User: The target is a HIRAN domain-containing protein from Cellulomonas, with this sequence: MQALVADGFLAAEAPALQTSIVAALDVRERAVPQPLRAELHVDRGAGDRLVLSWRNVVVGFVPPDRVAALAAQLPDRKAVVVVPGVVHPSGDIWRVWVGEEPADGFPAAPEGLDTLPVPEPTIAGLPIKLLRDRDADPHA

The starting design is a 75-residue minibinder: MSVLDKLEELVEQFENEGRSPAEAQELAYLINKQGRRFEDNRGDGESERAYRRFRKLKKRFADAFYDFIEEQRRQ

Here is the predicted structure of the unmutated complex.
């Protein structure tokens, strides 16, 4: 089932999910960053949450102020719904746009969209460097 | 112990115990790396039961991760 997004928006919490978004990219996509059309899967979470997935990877959340309009299009029962989106570079990170690609470029993230920062090697202990090294080494 | 057994153990620990930003981000990496593996192996004889189990774990992860985000927002 496909839902409509009349006014596009940025998915919430992309900085916290950077290693996840990068895991969803192919090697060539990582090497040559550019906007990528994406079929985003919308799943209901607990309460009123809507979770966004791409290629079986959680890539973001629908911001609270956009949940009601999108949720109104979802069936009452468990169902997978898709929306068009764009996974795109934004400064030094990747972001996810929900909806048709905007003609005038992607907007800056509004205040309050993101809660957690991009993980730093020292903040996350060793995980970010270790995770990238493990992906570069044997992908067992 | 299977990869899904290990992931479920980590999700349960994250749901029930104290959380840190490092734990949340490590779990996000592990869950989503496994999700990409299912995507890459789609139609290559991968177990439908394993995939359904993974989707349930992914949903539990997403809810726990969002709960953690909400806790951080209050700080």
């Amino acid at each position: 089932m496909q839902a409509l997004v009349a006014d596009g928006f940025l998915a919430a919490e992309a900085p916290a999910l950077q290693t996840s978004i990068v895991a969803a990219l192919d090697v060539r996509e990582r090497a040559v960053p550019q906007p990528l059309r994406a079929e985003l899967h919308v799943d209901r979470g607990a309460g009123d949450r809507l979770v966004l997935s791409w290629r079986n990877v959680v890539v973001g959340f629908v911001p609270p102020d956009r949940v009601a309009a999108l949720a109104a299009q979802l069936p009452d029962r468990k169902a997978v719904v898709v929306v068009p989106g764009v996974v795109h570079p934004s400064g030094d990170i990747w972001r996810v746009w929900v909806g048709e690609e905007p003609a005038d470029g992607f907007p800056a993230a509004p205040e309050g969209l993101d809660t957690l920062p991009v993980p730093e090697p020292t903040i996350a202990g060793l995980p970010i460097k270790l995770l990238r090294d493990r992906d570069a080494d044997p992908h067992a | 112990m299977s990869v899904l057994d290990k992931l479920e153990e980590l999700v349960e620990q994250f749901e029930n115990e104290g959380r840190s930003p490092a734990e949340a981000q490590e779990l996000a990496y592990l869950i989503n790396k496994q999700g990409r593996r299912f995507e890459d192996n789609r139609g290559d004889g991968e177990s439908e039961r394993a995939y359904r189990r993974f989707r349930k774990l992914k949903k539990r992860f997403a809810d726990a991760f969002y709960d953690f985000i909400e806790e951080q927002r209050r700080q």

Where does it sit on the target?

Model: Its second and third helices lie against a target helix carrying Ser20 and Ala24, strands carrying Arg49, Val51 and Val58, and loops around Asp26, Asn56 and Leu116. All structures and outcomes here are computed predictions, with no measurements behind them.

User: The starting design is our reference until something beats it. What does Asn32→Phe/Asp63→Ile do in the first round?

Model: Binder Asn32, in helix 2, hydrogen-bonds to target Ser20 and the Val58 backbone. Binder Asp63, in helix 3, bonds to the target's Ala46 backbone and forms a salt bridge with Arg49. Predicted affinity falls steeply. The mutant cannot be placed reliably on the target, so its contacts are unknown. Losing polar anchors is a plausible cause, but either mutation could be responsible.

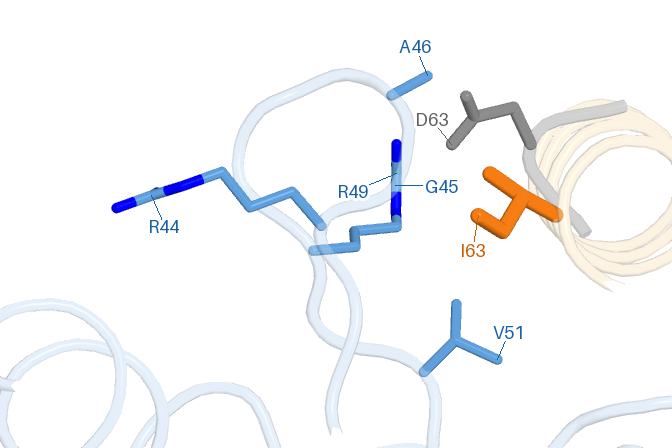
Asp63→Ile, with the old side chain in gray, the new one in orange, and target residues including Ala46 and Arg49 in blue. The close-ups each come from a single predicted structure, whose polar contacts are dashed; the discussion ignores those that don't recur across predictions.

User: What about Arg36→Lys?

Model: Arg36, in binder helix 2, hydrogen-bonds to the target backbone at Ala24 and Leu25, pairs with Asp26 and lies against the similarly charged Arg55. Predicted affinity is essentially unchanged, and the reference stays. Lysine rests against target Ala23 and Ala24 without those polar bonds. Perhaps less repulsion from Arg55 offsets their loss.

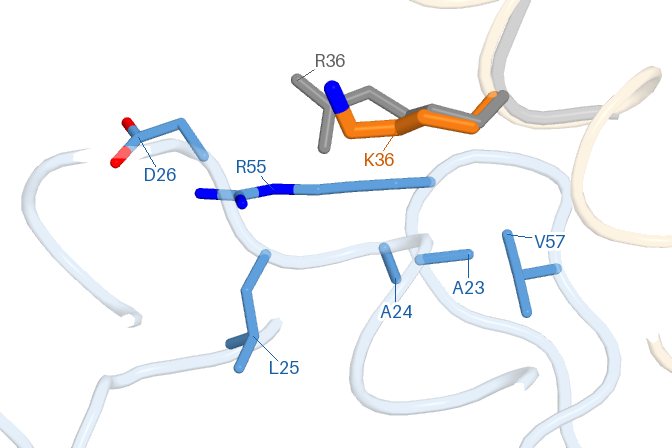
Arg36→Lys beside target Ala23, Ala24, Asp26 and Arg55.

User: How does Lys59→Gln fare?

Model: Lys59, in binder helix 3, donates a hydrogen bond to the backbone of target Arg44. The mutant runs level with the reference in silico and is not kept. Glutamine only grazes the target around Arg44 and Val51, suggesting that the bond contributes little.

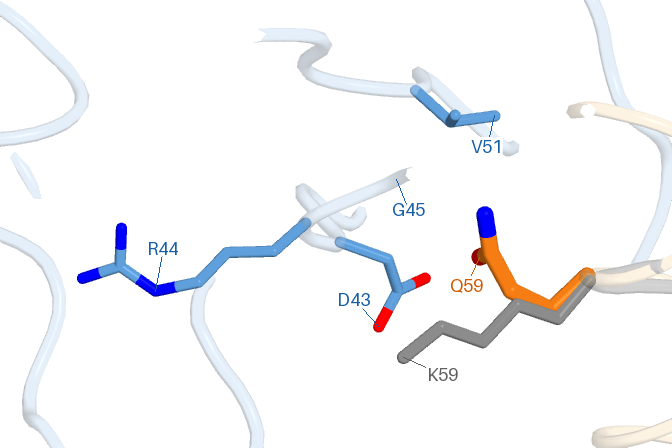
Lys59→Gln near target Asp43, Arg44, Gly45 and Val51.

User: And Lys58→Tyr/Glu70→Tyr?

Model: Both sit in helix 3. Lys58 hydrogen-bonds to target Ser53 and leans on Val58, while binder Glu70 forms a salt bridge with target Arg49. The pair underperforms badly in silico. Tyr58 still reaches target Ser53 and Val58, but Tyr70 finds no lasting partner. The lost salt bridge may matter, as may the bulk or missing charge at position 58.

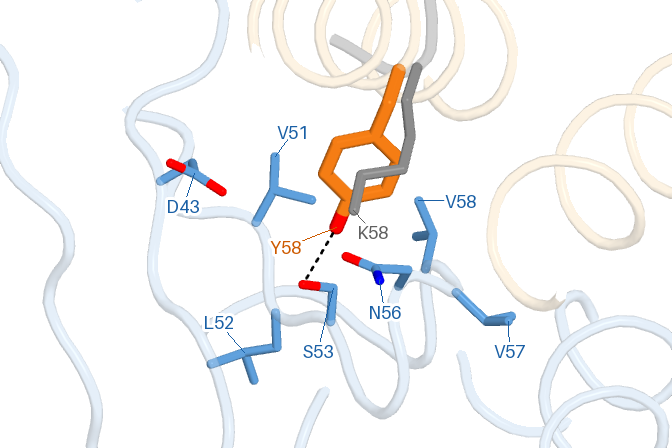
Lys58→Tyr with target Ser53, Asn56 and Val58.

User: What happens with Asp67→Tyr?

Model: Asp67 is another helix 3 acid paired with target Arg49. Predicted affinity falls. The tyrosine settles against target Ala46, but the salt bridge is gone, and binder Asp63 also loses its bonds to Arg49. This single mutation suggests that the acids around that arginine work as a network, which a ring's packing does not replace.

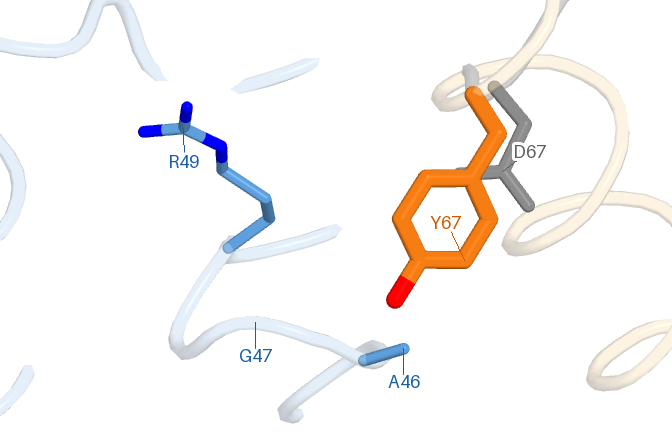
Asp67→Tyr near target Ala46, Gly47 and Arg49.

User: What does Arg36→Trp do?

Model: The reference still has Arg36, bonded to the target's Asp26 and nearby backbone. This mutant underperforms in silico. Tryptophan merely brushes target Ala23 and Ala24, and binder Phe61 loses contact with target Val58. Since lysine is tolerated, the position probably suits a flexible, positive side chain better than a rigid, neutral one.

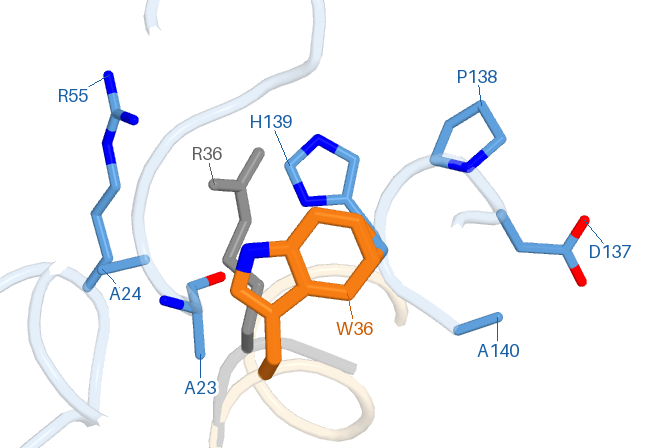
Arg36→Trp with target Ala23, Ala24 and Arg55.

User: How about Tyr29→Gln/Lys58→Met?

Model: Tyr29, in helix 2, touches target Leu131, and binder Lys58 has its hydrogen bond to target Ser53. Together the mutations lower predicted affinity. Gln29 meets target Thr19, while Met58 makes only glancing contact. Elsewhere, new contacts appear, but binder Arg36 loses its salt bridge and binder Tyr51 its hydrogen bond to target Asn56. Methionine's lack of a donor group could contribute, though neither mutation is isolated.

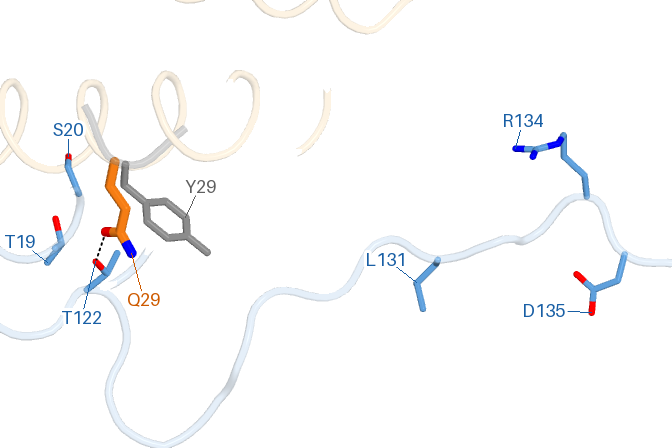
Tyr29→Gln among target Thr19, Ser20 and Leu131.

User: What comes of Lys58→Glu/Ala62→Leu?

Model: Lys58 contacts target Ser53 and Val58, and binder Ala62, a helical turn along, sits against target Val51. Predicted affinity falls sharply. Glu58 hardly reaches the target. Leu62 spreads across target Val51, Val58 and Phe61, but the binder's own Tyr51, Phe61 and Asp63 lose some packing. Leucine may wedge the surfaces apart, or the charge reversal may be to blame.

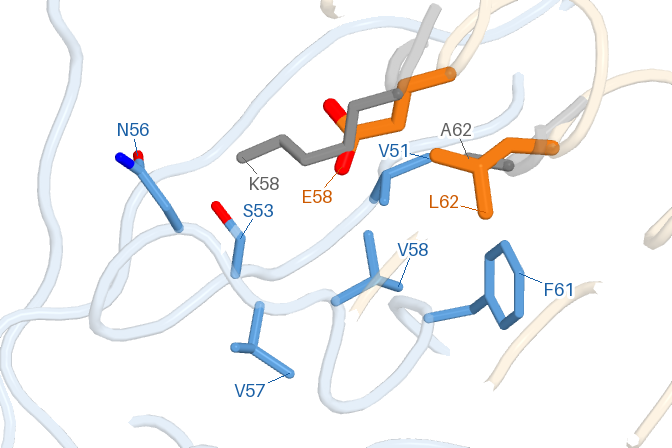
Lys58→Glu/Ala62→Leu facing target Val51, Ser53, Val58 and Phe61.

User: And Gly35→Asn/Asp63→Leu?

Model: Gly35, in helix 2, skims target Arg55 and Asn56, while binder Asp63 engages target Gly45, Ala46 and Arg49. The design underperforms by a wide margin in silico. No dependable arrangement of the complex emerges, just as in the earlier round that makes position 63 hydrophobic. That points toward the aspartate, although each round includes a second mutation.

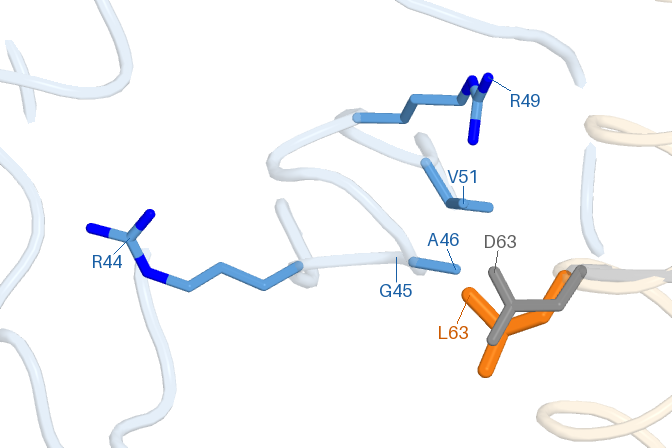
Asp63→Leu beside target Gly45, Ala46 and Arg49.

User: What is the effect of Tyr66→Asp/Gln72→His?

Model: In helix 3, Tyr66 lies against target Arg49 and Phe61, and binder Gln72 touches target Leu116. There is a large fall in predicted affinity. Both new residues keep those partners, and Asp66 adds a salt bridge to target Arg49, but binder Asp63 loses its own bonds to that arginine. An extra acid may compete with the existing ones while giving up aromatic surface. Histidine's share is unknown.

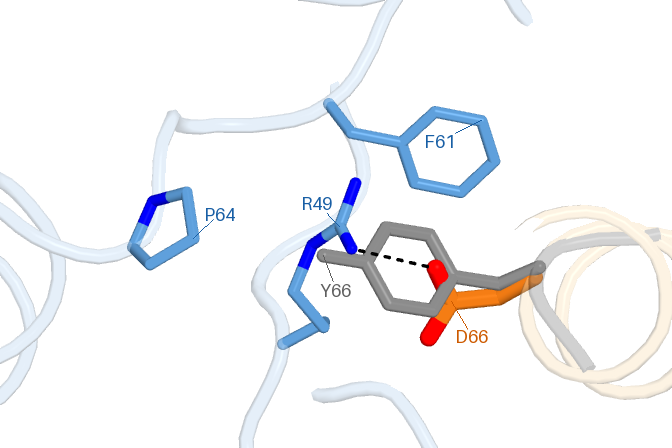
Tyr66→Asp with target Arg49, Phe61 and Pro64.

User: How does Asn32→Ile/Arg73→Lys compare?

Model: Asn32 hydrogen-bonds to target Ser20 and Val58. Binder Arg73, at the end of helix 3, pairs with target Glu13 and hydrogen-bonds to Thr115. In silico, the mutant greatly underperforms the reference. Ile32 touches target Ser20, Ala23 and Val57, and binder Lys73 still meets target Thr115, but the polar bonds at both positions vanish. Packing alone seems a poor substitute, though the cost cannot be divided between them.

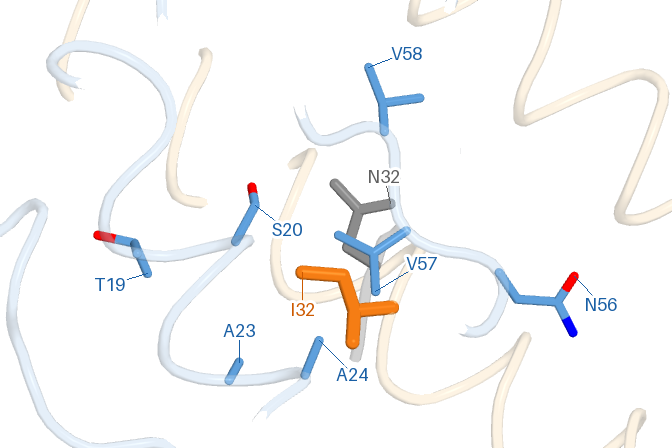
Asn32→Ile among target Ser20, Ala23, Val57 and Val58.

User: What about Gln72→Tyr?

Model: Gln72 rests on Leu116 in a target loop. Predicted affinity rises, and this design becomes the reference. Tyrosine covers target Thr115 as well as Leu116. Helix 2 gains contacts too: binder Pro21 meets target Leu116, and binder Gln25 and Ala28 hydrogen-bond to target Pro117 and Ser20, respectively. The broad ring probably helps seat the loop against the binder.

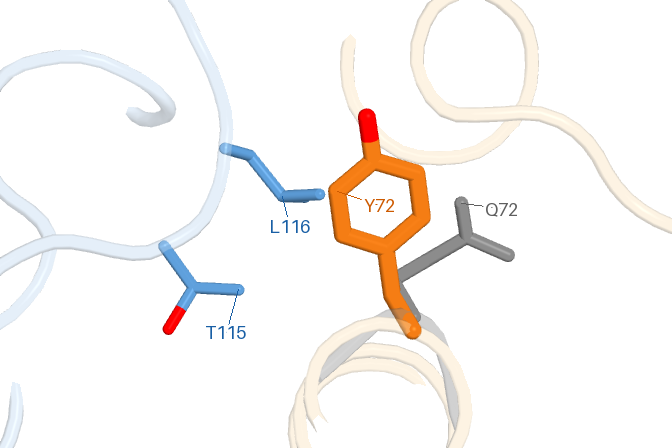
Gln72→Tyr beside target Thr115 and Leu116.

User: With Tyr72 carried forward, what does Lys59→Leu do?

Model: In this reference, Lys59 only brushes target Arg44 and Gly45. Predicted affinity holds about steady, so lysine stays. Leucine fits against target Asp43 and Val51, while binder Tyr72 slips off target Thr115. The changes may cancel, or position 59 may simply matter little.

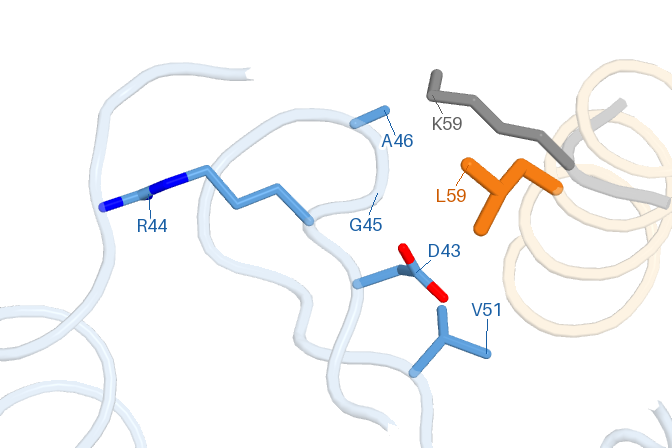
Lys59→Leu near target Asp43, Arg44, Gly45 and Val51.

User: And Glu39→Ile/Ala62→Leu?

Model: Glu39, in helix 2, touches target Arg55 and hydrogen-bonds to Asn56, while binder Ala62 faces target Val51. Predicted affinity falls a long way. Ile39 contacts both loop residues without the hydrogen bond, and Leu62 reaches target Val51 and Val58. Binder Arg36 loses its salt bridge, and binder Asp63 again parts from target Gly45. That repetition suggests crowding by Leu62, although it is not tested alone.

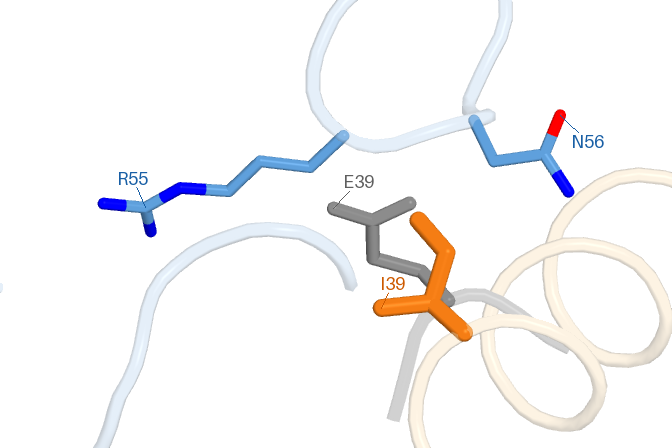
Glu39→Ile facing target Arg55 and Asn56.

User: How does Arg36→Lys/Glu39→Tyr fare?

Model: Here Arg36 bonds to the target backbone at Ala23 and Ala24 and pairs with Asp26, while binder Glu39 contacts target Arg55 and Asn56. The pair outperforms the reference in silico, and both mutations are carried forward. Lys36 keeps the salt bridge, Tyr39 lies along target Arg55 and Asn56, and binder Lys58 gains a hydrogen bond to the Asn56 backbone. Aromatic rings pack well against arginine, and Lys36 alone makes little difference in the earlier round, so tyrosine is the likelier contributor. The two could also depend on each other.

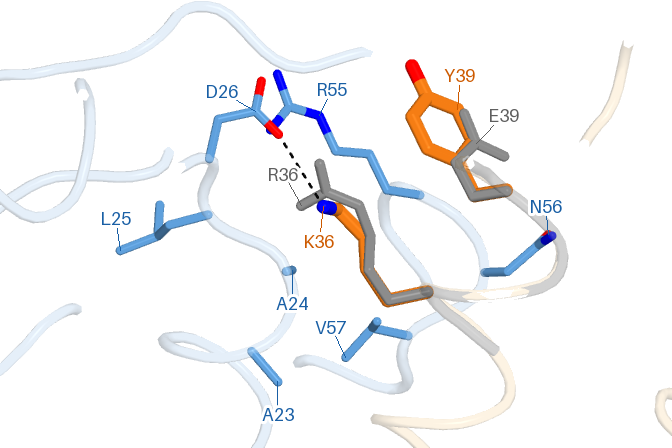
Arg36→Lys/Glu39→Tyr with target Ala24, Asp26, Arg55 and Asn56.

User: What does Pro21→Val/Lys59→Leu do to that reference?

Model: Pro21, early in helix 2, touches target Leu116, and binder Lys59 bonds to the backbone of target Arg44. The result is roughly a tie in silico, and neither mutation is kept. Val21 shifts to target Pro117, and Leu59 leans on target Arg44 and Val51. Position 59 again appears tolerant.

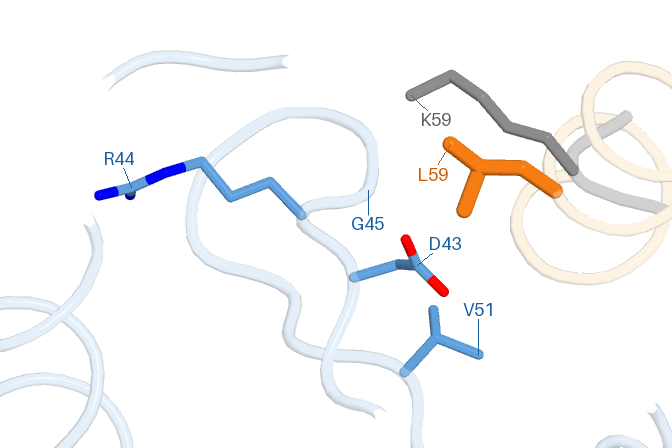
Lys59→Leu alongside target Arg44 and Val51.

User: What happens with Leu27→Trp/Lys36→Ser?

Model: Leu27, in helix 2, has no persistent target contact, whereas Lys36 touches target Ala24 and Arg55 and pairs with Asp26. Predicted affinity falls heavily, leaving the reference in place. Trp27 reaches target Leu130, but Ser36 scarcely meets target Ala23, and the salt bridge disappears. Serine is probably too short to fill this space, though the bulky tryptophan may also disturb the fit.

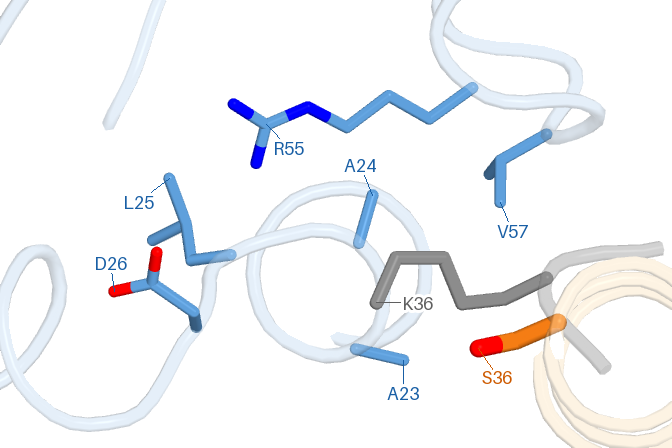
Lys36→Ser near target Ala23, Ala24, Asp26 and Arg55.

User: Which design is best overall?

Model: The one carrying Arg36→Lys/Glu39→Tyr/Gln72→Tyr, which far outperforms the start in silico and has a confidently predicted interface. Its sequence is: MSVLDKLEELVEQFENEGRSPAEAQELAYLINKQGKRFYDNRGDGESERAYRRFRKLKKRFADAFYDFIEEYRRQ

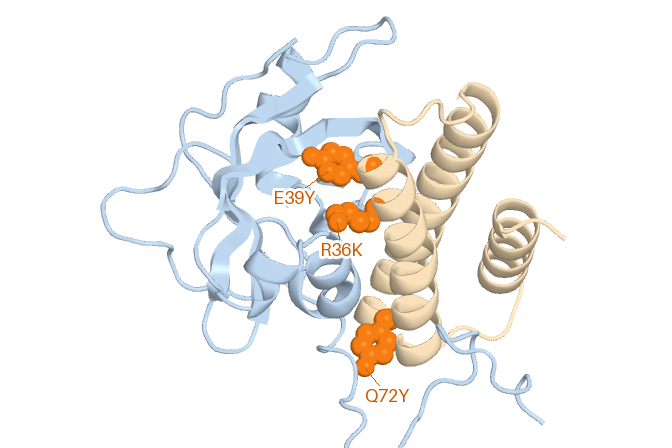
The whole complex, with the target in pale blue, the binder in pale orange, and binder Lys36, Tyr39 and Tyr72 as orange spheres.

User: What does this target want from a binder?

Model: The predictions favor polar anchors around a snug hydrophobic patch. On helix 3, that means acids at 63, 67 and 70 around target Arg49, with Asp67 the best supported individually. Beside them, small Ala62 and aromatic Phe65 and Tyr66 cover the target's Val51, Leu17 and Phe61. Binder Asn32 and Lys58 supply hydrogen bonds to target Ser20 and Ser53. Much of this rests on paired mutations, and binder Phe65 is never varied.

Toward the edges, the predictions favor tyrosine at 72 against target Thr115 and Leu116, and tyrosine at 39 against target Arg55 and Asn56, together with a long, positive side chain at 36 near target Asp26. Position 59 accepts lysine, glutamine or leucine. They disfavor tryptophan at 36 and tyrosine at 67 and, less certainly, hydrophobic replacements at 32 or 63, serine at 36, replacing Lys58, extra bulk at 62 and another acid at 66.